Mutating a minibinder against a Bilophila lytic transglycosylase domain protein

The target was a lytic transglycosylase domain-containing protein from Bilophila.

Target sequence: MNIDEILKNYNEAIALEASQTGLPERLIAAVIQVESAGNTHAIRFEPSFYTMVQREGFQTPAGVSKLTEFNARCFSWGLMQIMGQVARERGCTEPYLSALCEPATGIYWGCRQLAKCRDRFLKTYGWAAVTAAYNGGFGAVKKDGSFTNAHYPKAVLAALGGSWPD

Starting binder sequence: MDDDYITVTLPLGDDPATVPEENWAPISLPRDMSPERREALVEVAMEGFRQRGKKPTLRRVEE

Predicted starting complex, target first:
């Protein structure tokens, strides 16, 4: 699914969250294309997150076991592949983090994270840095402007057709 | 595509038998993880989907 098809399929949610966050709609669609190819139920387990989730400690939602919540925080969920732990940090209160596979919910929390990356990096390092931070965390952007995950901004730029938004 | 991962595809919804195969959910799990651990992680995801797939009513509720 290319970004034009993604915009067609998820236009209402993308337009809403672009309006609410100030993010460009085509950038949101390009991130969706790179992260999930537009598959609402794309899910990826990230064992590298175990230590971070354990260290942070957490409240478990009513009716959800601690083991279920812990493991769900280590998944990346849905269209934007938002990590469960990150969604919780941004304020997501869904009892089951699999709710992030609902397009409206996943785009909502994914855009909040992407907007946080924009606020941190756009002025100094540009949109490539913003997308690198979305994928690899703030530490992916080095002081000299290089990225530990340079393949990711390149993929987003390719999905955009070769030009970053203004 | 990550060579360190495998993908398991599963039908998700109220009636999995009716989900077309092209709409099956791709769940990416580490390749070096044991089959038992991968299955347990699939069950974590499925638990949440089953709870959300319960239908409390047959009528539309919005305005």
């Amino acid at each position: 699914m290319n970004i034009d098809e993604i915009l067609k399929n998820y236009n209402e949610a993308i337009a809403l969250e672009a309006s609410q966050t100030g993010l460009p709609e085509r950038l949101i669609a390009a991130v969706i294309q790179v992260e999930s190819a537009g598959n609402t139920h794309a899910i990826r387990f990230e064992p590298s997150f175990y230590t971070m989730v354990q260290r942070e400690g957490f409240q478990t939602p009513a009716g959800v076991s601690k083991l279920t919540e812990f493991n769900a925080r280590c998944f990346s969920w849905g269209l934007m592949q938002i990590m469960g732990q990150v969604a919780r940090e941004r304020g997501c209160t869904e009892p089951y983090l699999s709710a992030l596979c609902e397009p409206a919910t996943g785009i909502y929390w994914g855009c909040r994270q992407l907007a946080k990356c924009r606020d941190r990096f756009l002025k100094t390092y540009g949109w490539a840095a913003v997308t690198a931070a979305y994928n690899g965390g703030f530490g992916a952007v080095k002081k000299d402007g290089s990225f530990t995950n340079a393949h990711y901004p390149k993929a987003v730029l390719a999905a955009l057709g070769g030009s970053w938004p203004d | 595509m990550d060579d360190d991962y495998i993908t398991v595809t599963l039908p998700l919804g109220d009636d999995p038998a009716t989900v077309p195969e092209e709409n099956w959910a791709p769940i990416s799990l580490p390749r070096d993880m044991s089959p038992e651990r991968r299955e347990a992680l699939v069950e974590v995801a499925m638990e949440g989907f089953r709870q959300r797939g319960k239908k409390p009513t047959l009528r539309r509720v919005e305005e």

All structures here were predicted, and every verdict on binding was computed from their interfaces rather than measured.

The first candidate was Y5R+S28N+A45L+F49L. Binder Y5 lay against target R44 and hydrogen-bonded to F45 and E46, while binder S28 paired its backbone with target I43 and F45. On the binder's helix, A45 touched target W77, and F49 sat among target H41, I43, S98 and C101. The combination was computed to be unfavorable. No reliable binding pose emerged, so the loss could not be traced to one mutation.

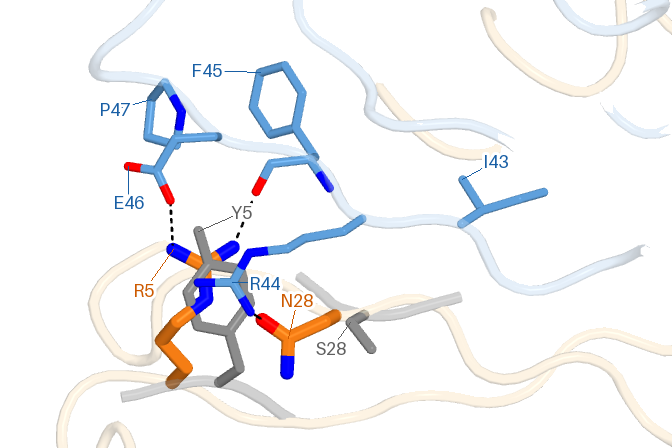
Y5R and S28N near target I43, R44, F45 and E46, with old side chains gray, new ones orange and target residues blue. These views use one predicted model apiece and draw its polar contacts as dashes; some don't hold up in repeat predictions, and the text doesn't count them.

Next came S28F+G48T+F49Y+R52T, again on the starting sequence. Besides S28 and F49, this replaced G48, which grazed target Y96 and S98, and R52, which formed a salt bridge with target E102. It was computed to be strongly unfavorable, with no dependable pose. Crowding by larger side chains and loss of the charge pair were both plausible causes.

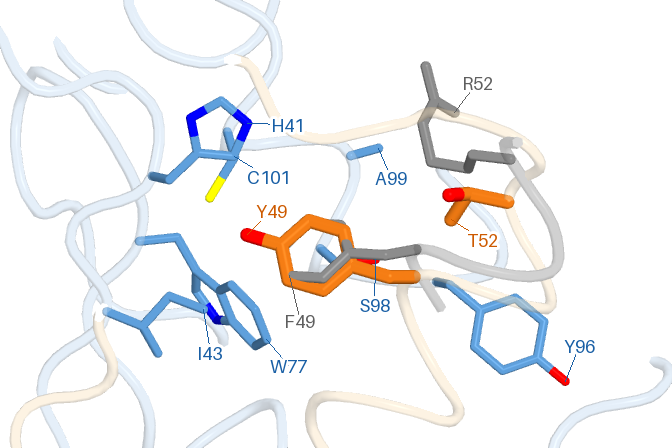
R52T and F49Y with target H41, I43, S98, A99 and C101.

S28Q+R52Q altered the strand serine beside target R44 and the arginine touching target A99 and E102. This pair was computed to be strongly favorable and became the parent sequence. Q28 kept the backbone pairing and added a hydrogen bond to target R44. Q52 hydrogen-bonded to target S98 and E102, while binder K54 took over the salt bridge. The added polar contacts may have helped, though neither mutation was tested alone.

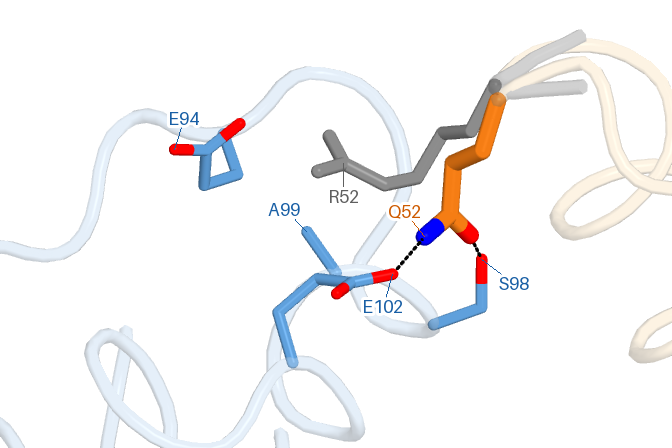
R52Q with target S98, A99 and E102.

In I27V+Q51I, the original residues rested on target I43 and Y96, respectively. The result was computed to be strongly unfavorable. Both replacements kept those partners, and binder Q52 gained a bond to the backbone of target S98, but binder V44 lost touch with target F75. These modest shifts did not explain so large a drop.

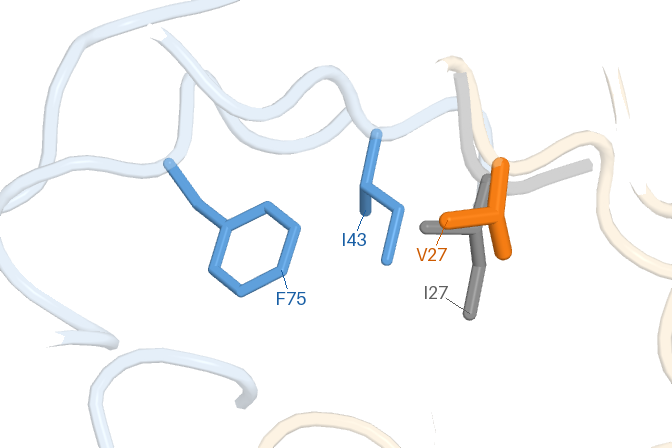
I27V with target I43 and F75.

I27E+L41F changed the same isoleucine along with a helix leucine nestled against target F45, N71 and F75. It was computed to be strongly unfavorable, and the binder could not be placed with confidence. A charge beside target I43 may have been costly, or the rigid ring may have fitted the leucine's space poorly.

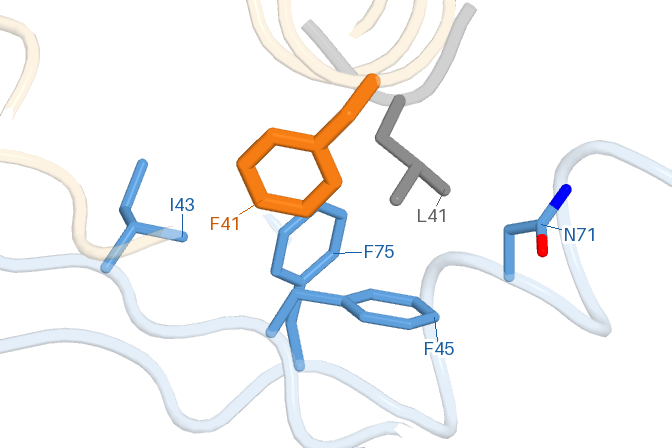
L41F near target F45, N71 and F75, with the variant laid onto the parent's pose.

W24R+A45V involved two residues at the fringe of contact, W24 near target N39 and H41, and A45 near target I43. The pair was computed to be favorable and was carried forward. R24 remained peripheral, but V45 reached target I43, F75 and W77, and binder K54 gained a hydrogen bond to target H41. Valine probably filled a hydrophobic gap left by alanine, although W24R may also have contributed.

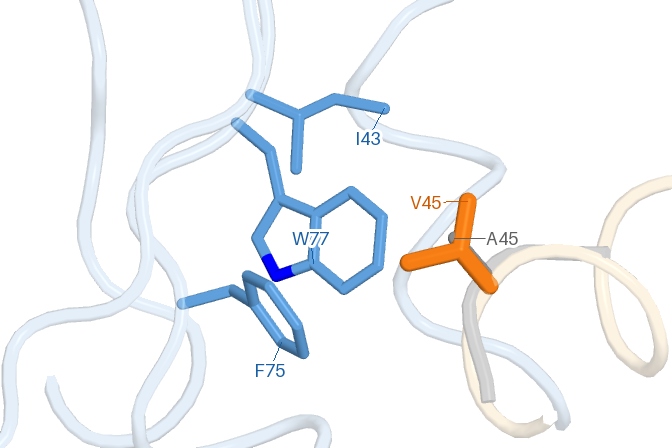
A45V with target I43, F75 and W77.

G48N+K54Y replaced the glycine near target Y96 and S98 and the lysine bonded to target H41 and E102. The change was computed to be about neutral, so the parent sequence stayed. N48 touched target W77 and Y96 and hydrogen-bonded to the backbone of L97 and S98. However, Y54 lost the lysine's bonds, and binder V45 slipped off target W77. Gains and losses may have canceled.

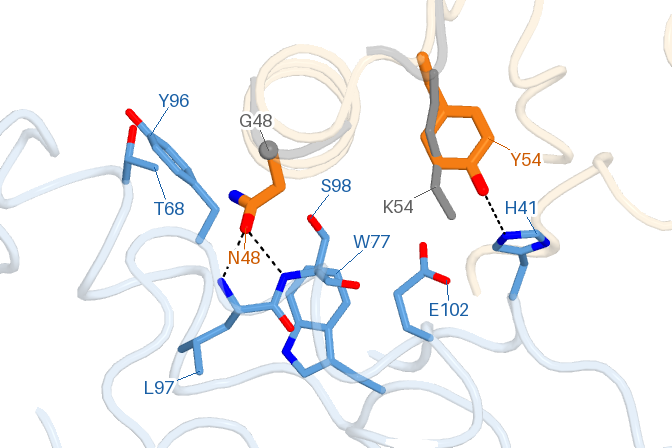
G48N and K54Y with target H41, W77, Y96, L97, S98 and E102.

Both residues mutated in L12T+A25G leaned on target H41. This candidate was computed to be strongly unfavorable. T12 made no lasting contact, G25 only brushed the target, and neighboring binder P26 lost its hold on target N39, A42 and the I43 backbone. Stripping away nonpolar surface and adding a flexible glycine probably loosened this end of the strand.

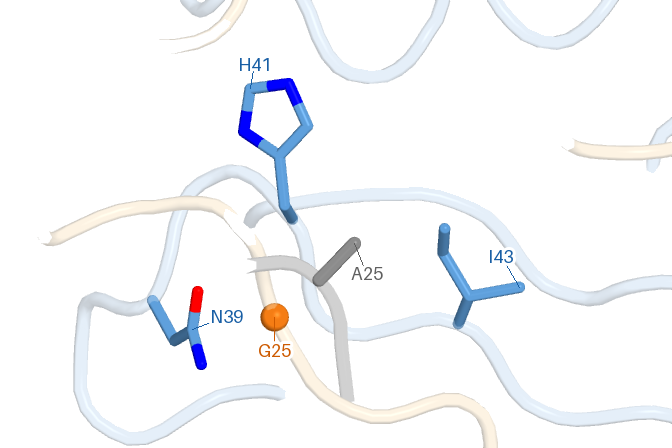
A25G with target N39, H41 and I43.

L12N+Q28G+V44I+F49T changed the leucine on target H41, the glutamine bonded to target R44, the valine against target T68, N71 and A72, and the phenylalanine beside target I43 and C101. Together they were computed to be strongly unfavorable. No trustworthy pose was found, perhaps because several supporting side chains shrank at once.

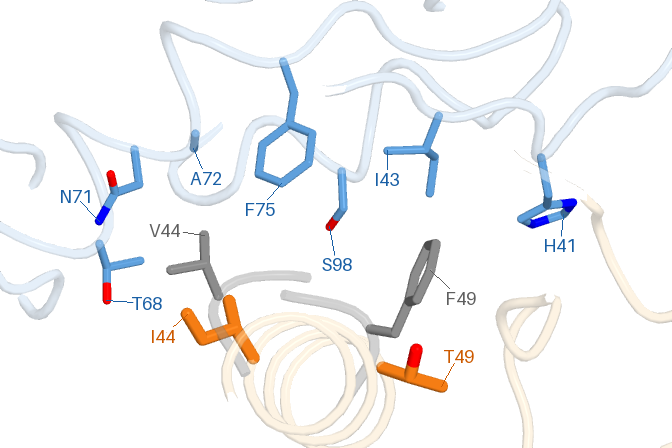
V44I and F49T near target H41, I43, T68, N71 and A72, with the variant laid onto the parent's pose.

V44Y+F49Q revisited two of those helix positions, the valine by target N71 and A72 and the phenylalanine by target H41 and I43. It too was computed to be strongly unfavorable and gave no credible pose. Tyrosine may have been too bulky for its site, and glutamine would be a poor substitute for a nonpolar ring.

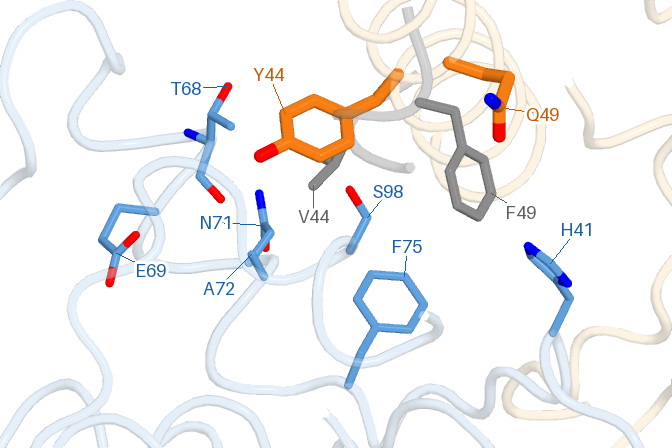
V44Y and F49Q near target H41, N71, A72 and S98, with the variant laid onto the parent's pose.

P11A+Q28S+Q52R+R59I restored two starting residues and changed two that had no steady target contact. In the parent sequence, Q28 bonded to target R44 and Q52 to target S98. The set was computed to be favorable and became the new parent sequence. S28 kept the strand pairing, while R52 lay along target Y96, S98 and A99, hydrogen-bonded to S98 and formed a salt bridge with E102. Binder E22 and G48 gained backbone bonds to target H41 and S98, respectively, though binder E47 lost its hydrogen bonds. Since the opposite swaps had helped earlier, either the surrounding sequence mattered or A11 and I59, still away from the target, acted through the binder's fold.

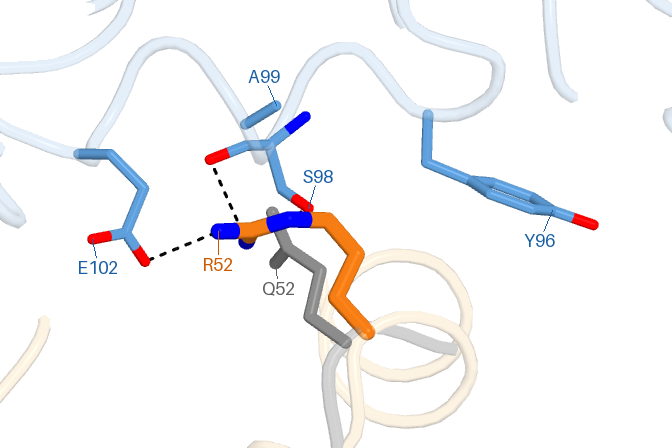
Q52R with target Y96, S98, A99 and E102.

I27V+R52Y shortened the isoleucine on target I43 and replaced the arginine paired with target E102. Its effect was computed to be roughly neutral, and it was not kept. V27 still touched I43. Y52 hydrogen-bonded to target E94 and the Y96 backbone and rested on Y96 and A99, perhaps compensating for the salt bridge. Valine's tolerance here cast suspicion on Q51I for the earlier drop, although the parent sequences differed.

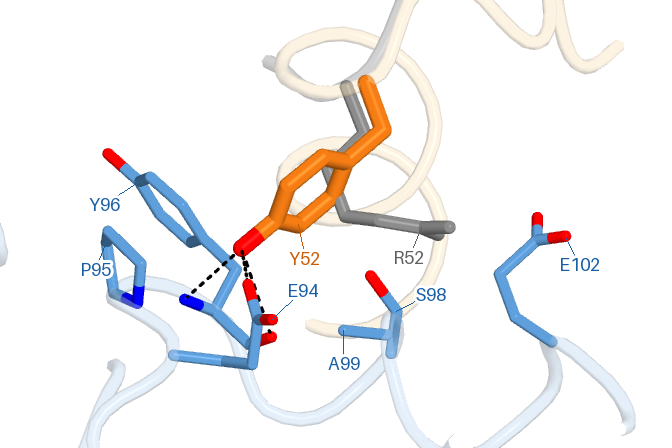
R52Y with target E94, Y96, A99 and E102.

N23T+S28D changed a loop residue that skimmed target H41 and the serine beside target R44. The pair was computed to be unfavorable. T23 stayed marginal, and D28 kept the backbone pairing while adding a salt bridge to R44. The contacts did not explain the decline, but aspartate is generally a poor strand former, and an exposed salt bridge often adds little.

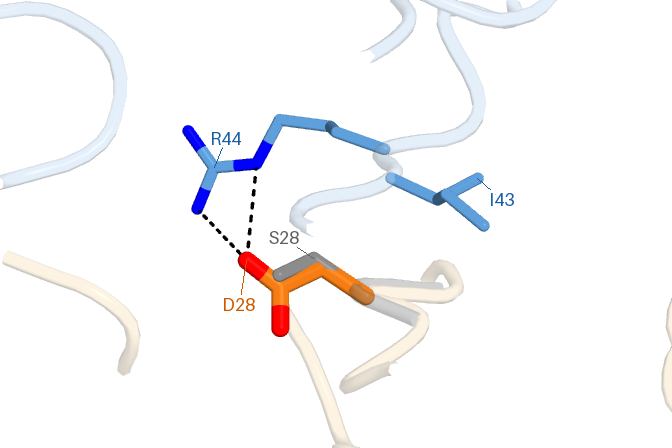
S28D with target I43 and R44.

N23Y+A25G paired a mutation of that same loop residue with removal of the methyl group resting on target H41. This was computed to be strongly unfavorable. Y23 and G25 scarcely reached the target, and binder E22 lost its backbone bond to H41. Both candidates containing A25G had now fallen sharply, suggesting that the alanine mattered, though it was never changed alone.

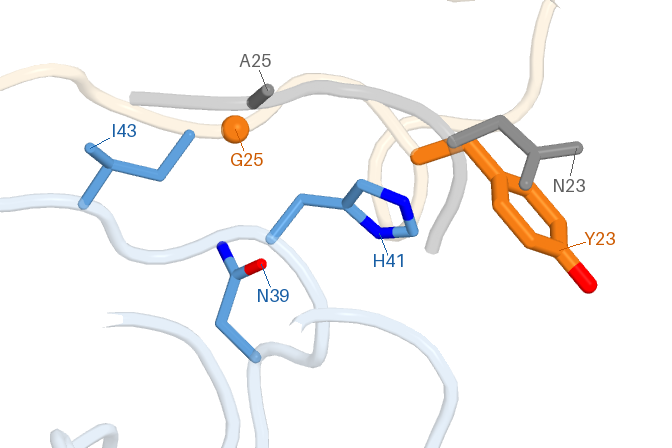
A25G and N23Y with target N39, H41 and I43.

In L41M+V44S, the leucine had contacted target F45, N71 and F75, and the valine target N71 and A72. The candidate was computed to be essentially neutral, leaving the parent sequence in place. M41 retained the leucine's partners, as a flexible nonpolar side chain often can. S44 gave up A72 but hydrogen-bonded to N71, suggesting that this position could accept a small polar residue.

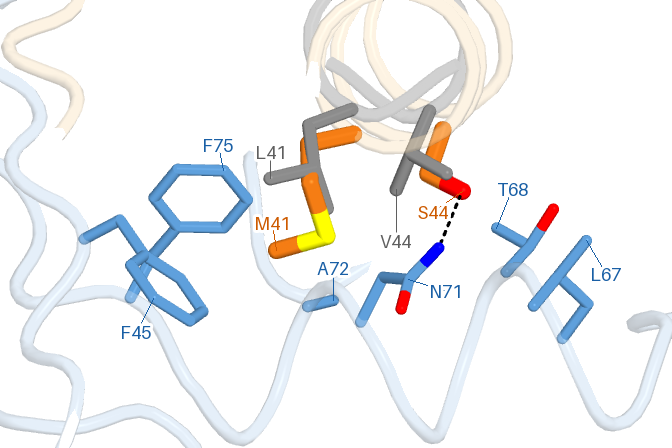
L41M and V44S with target F45, N71, A72 and F75.

L12F+L29F enlarged one leucine on target H41 and another against target F45 and F75. The substitutions were computed to be unfavorable. Both rings kept those partners, but binder Y5 and P30 lost contacts with target F45, and binder E22 lost its bond to H41. The extra bulk may have nudged neighboring residues out of place.

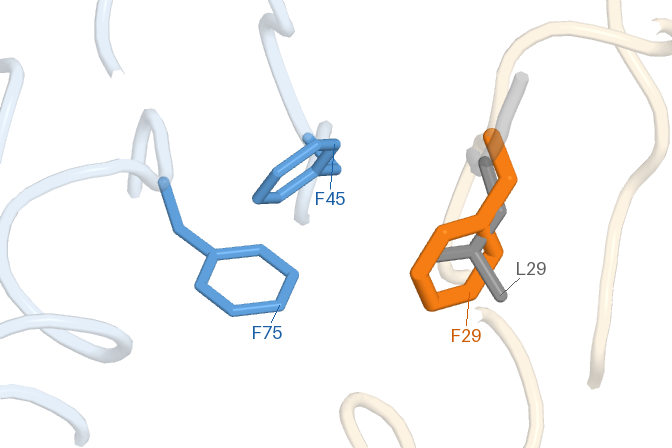
L29F with target F45 and F75.

E22D+P26A+S28R+R52M changed the glutamate whose backbone bonded to target H41, both residues pairing with the target strand around I43, and the arginine on target E102. It was computed to be strongly unfavorable. The binder adopted a different pose, with R28 by target Y96 and S98 and M52 against target F45, Y50, F70 and C74. Repulsion from target R44 and loss of the salt bridge may have undermined the original arrangement.

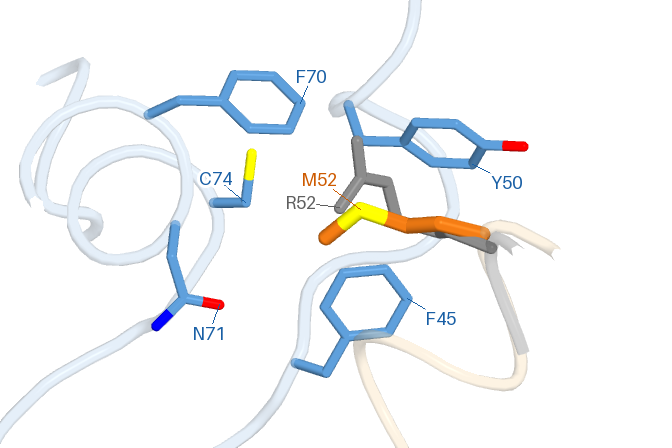
R52M with target F45, Y50, F70 and C74, with the old binder laid onto the new pose.

L12K+P26K+F49I+Q51N replaced the leucine on target H41, the proline on target N39 and A42, the phenylalanine reaching target I43 and C101, and the glutamine on target Y96. The outcome was computed to be strongly unfavorable. K12 and K26 both hydrogen-bonded to H41, and N51 stayed on Y96. However, K26 lacked the proline's nonpolar contacts, and I49 merely grazed target S98. The new bonds apparently could not replace the lost packing.

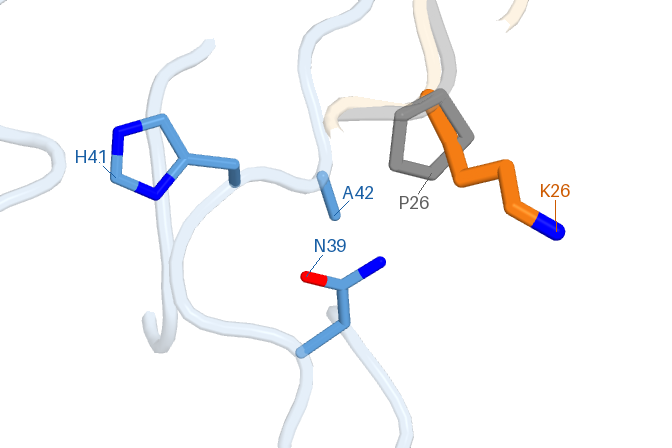
P26K with target N39, H41 and A42.

The best design was therefore the one produced by P11A+Q28S+Q52R+R59I. It had a confidently predicted interface and was computed to be much more favorable than the start, from which it differed only by P11A+W24R+A45V+R59I.

Final binder sequence: MDDDYITVTLALGDDPATVPEENRAPISLPRDMSPERREALVEVVMEGFRQRGKKPTLIRVEE

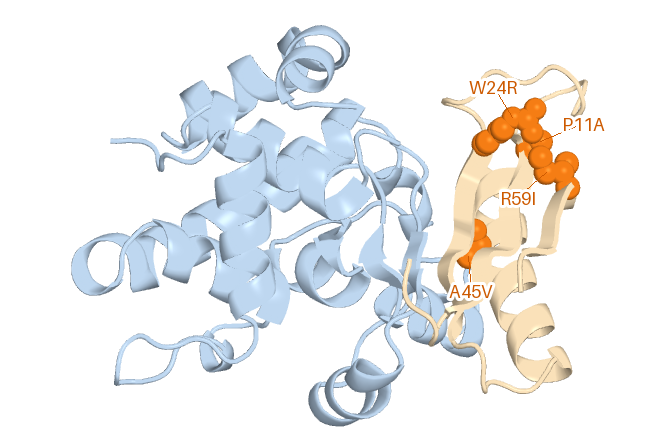
The final complex, with the target pale blue, the binder pale orange and side chains that differ from the start shown as orange spheres.

The predictions favored a binder that paired a strand with target I43 to F45, using the backbone of binder P26 and S28. Serine or glutamine suited position 28, and binder D2 and Y5 added contacts with target R44. Around target H41, the better designs kept L12, A25 and P26. Beside the strand, they covered the hydrophobic patch of target I43, F45, F75 and W77 with aliphatic side chains: isoleucine or valine at binder position 27, leucine at 29, leucine or methionine at 41, and valine at 45. Binder F49 also appeared important, since every candidate replacing it was computed to be unfavorable, though always alongside other mutations.

Toward target Y96, S98 and E102, the predictions favored keeping binder Q51 and a long hydrogen-bonding side chain at 52, where arginine, glutamine and tyrosine all served. Binder R52 and K54 supplied positive charge for target E102. The changes to avoid, judging from mutations made in combination, were glycine in the pairing strand, charged residues at binder positions 27 and 28, and aromatic bulk at 29, 41 or 44. An added hydrogen bond or salt bridge did not by itself signal better predicted binding.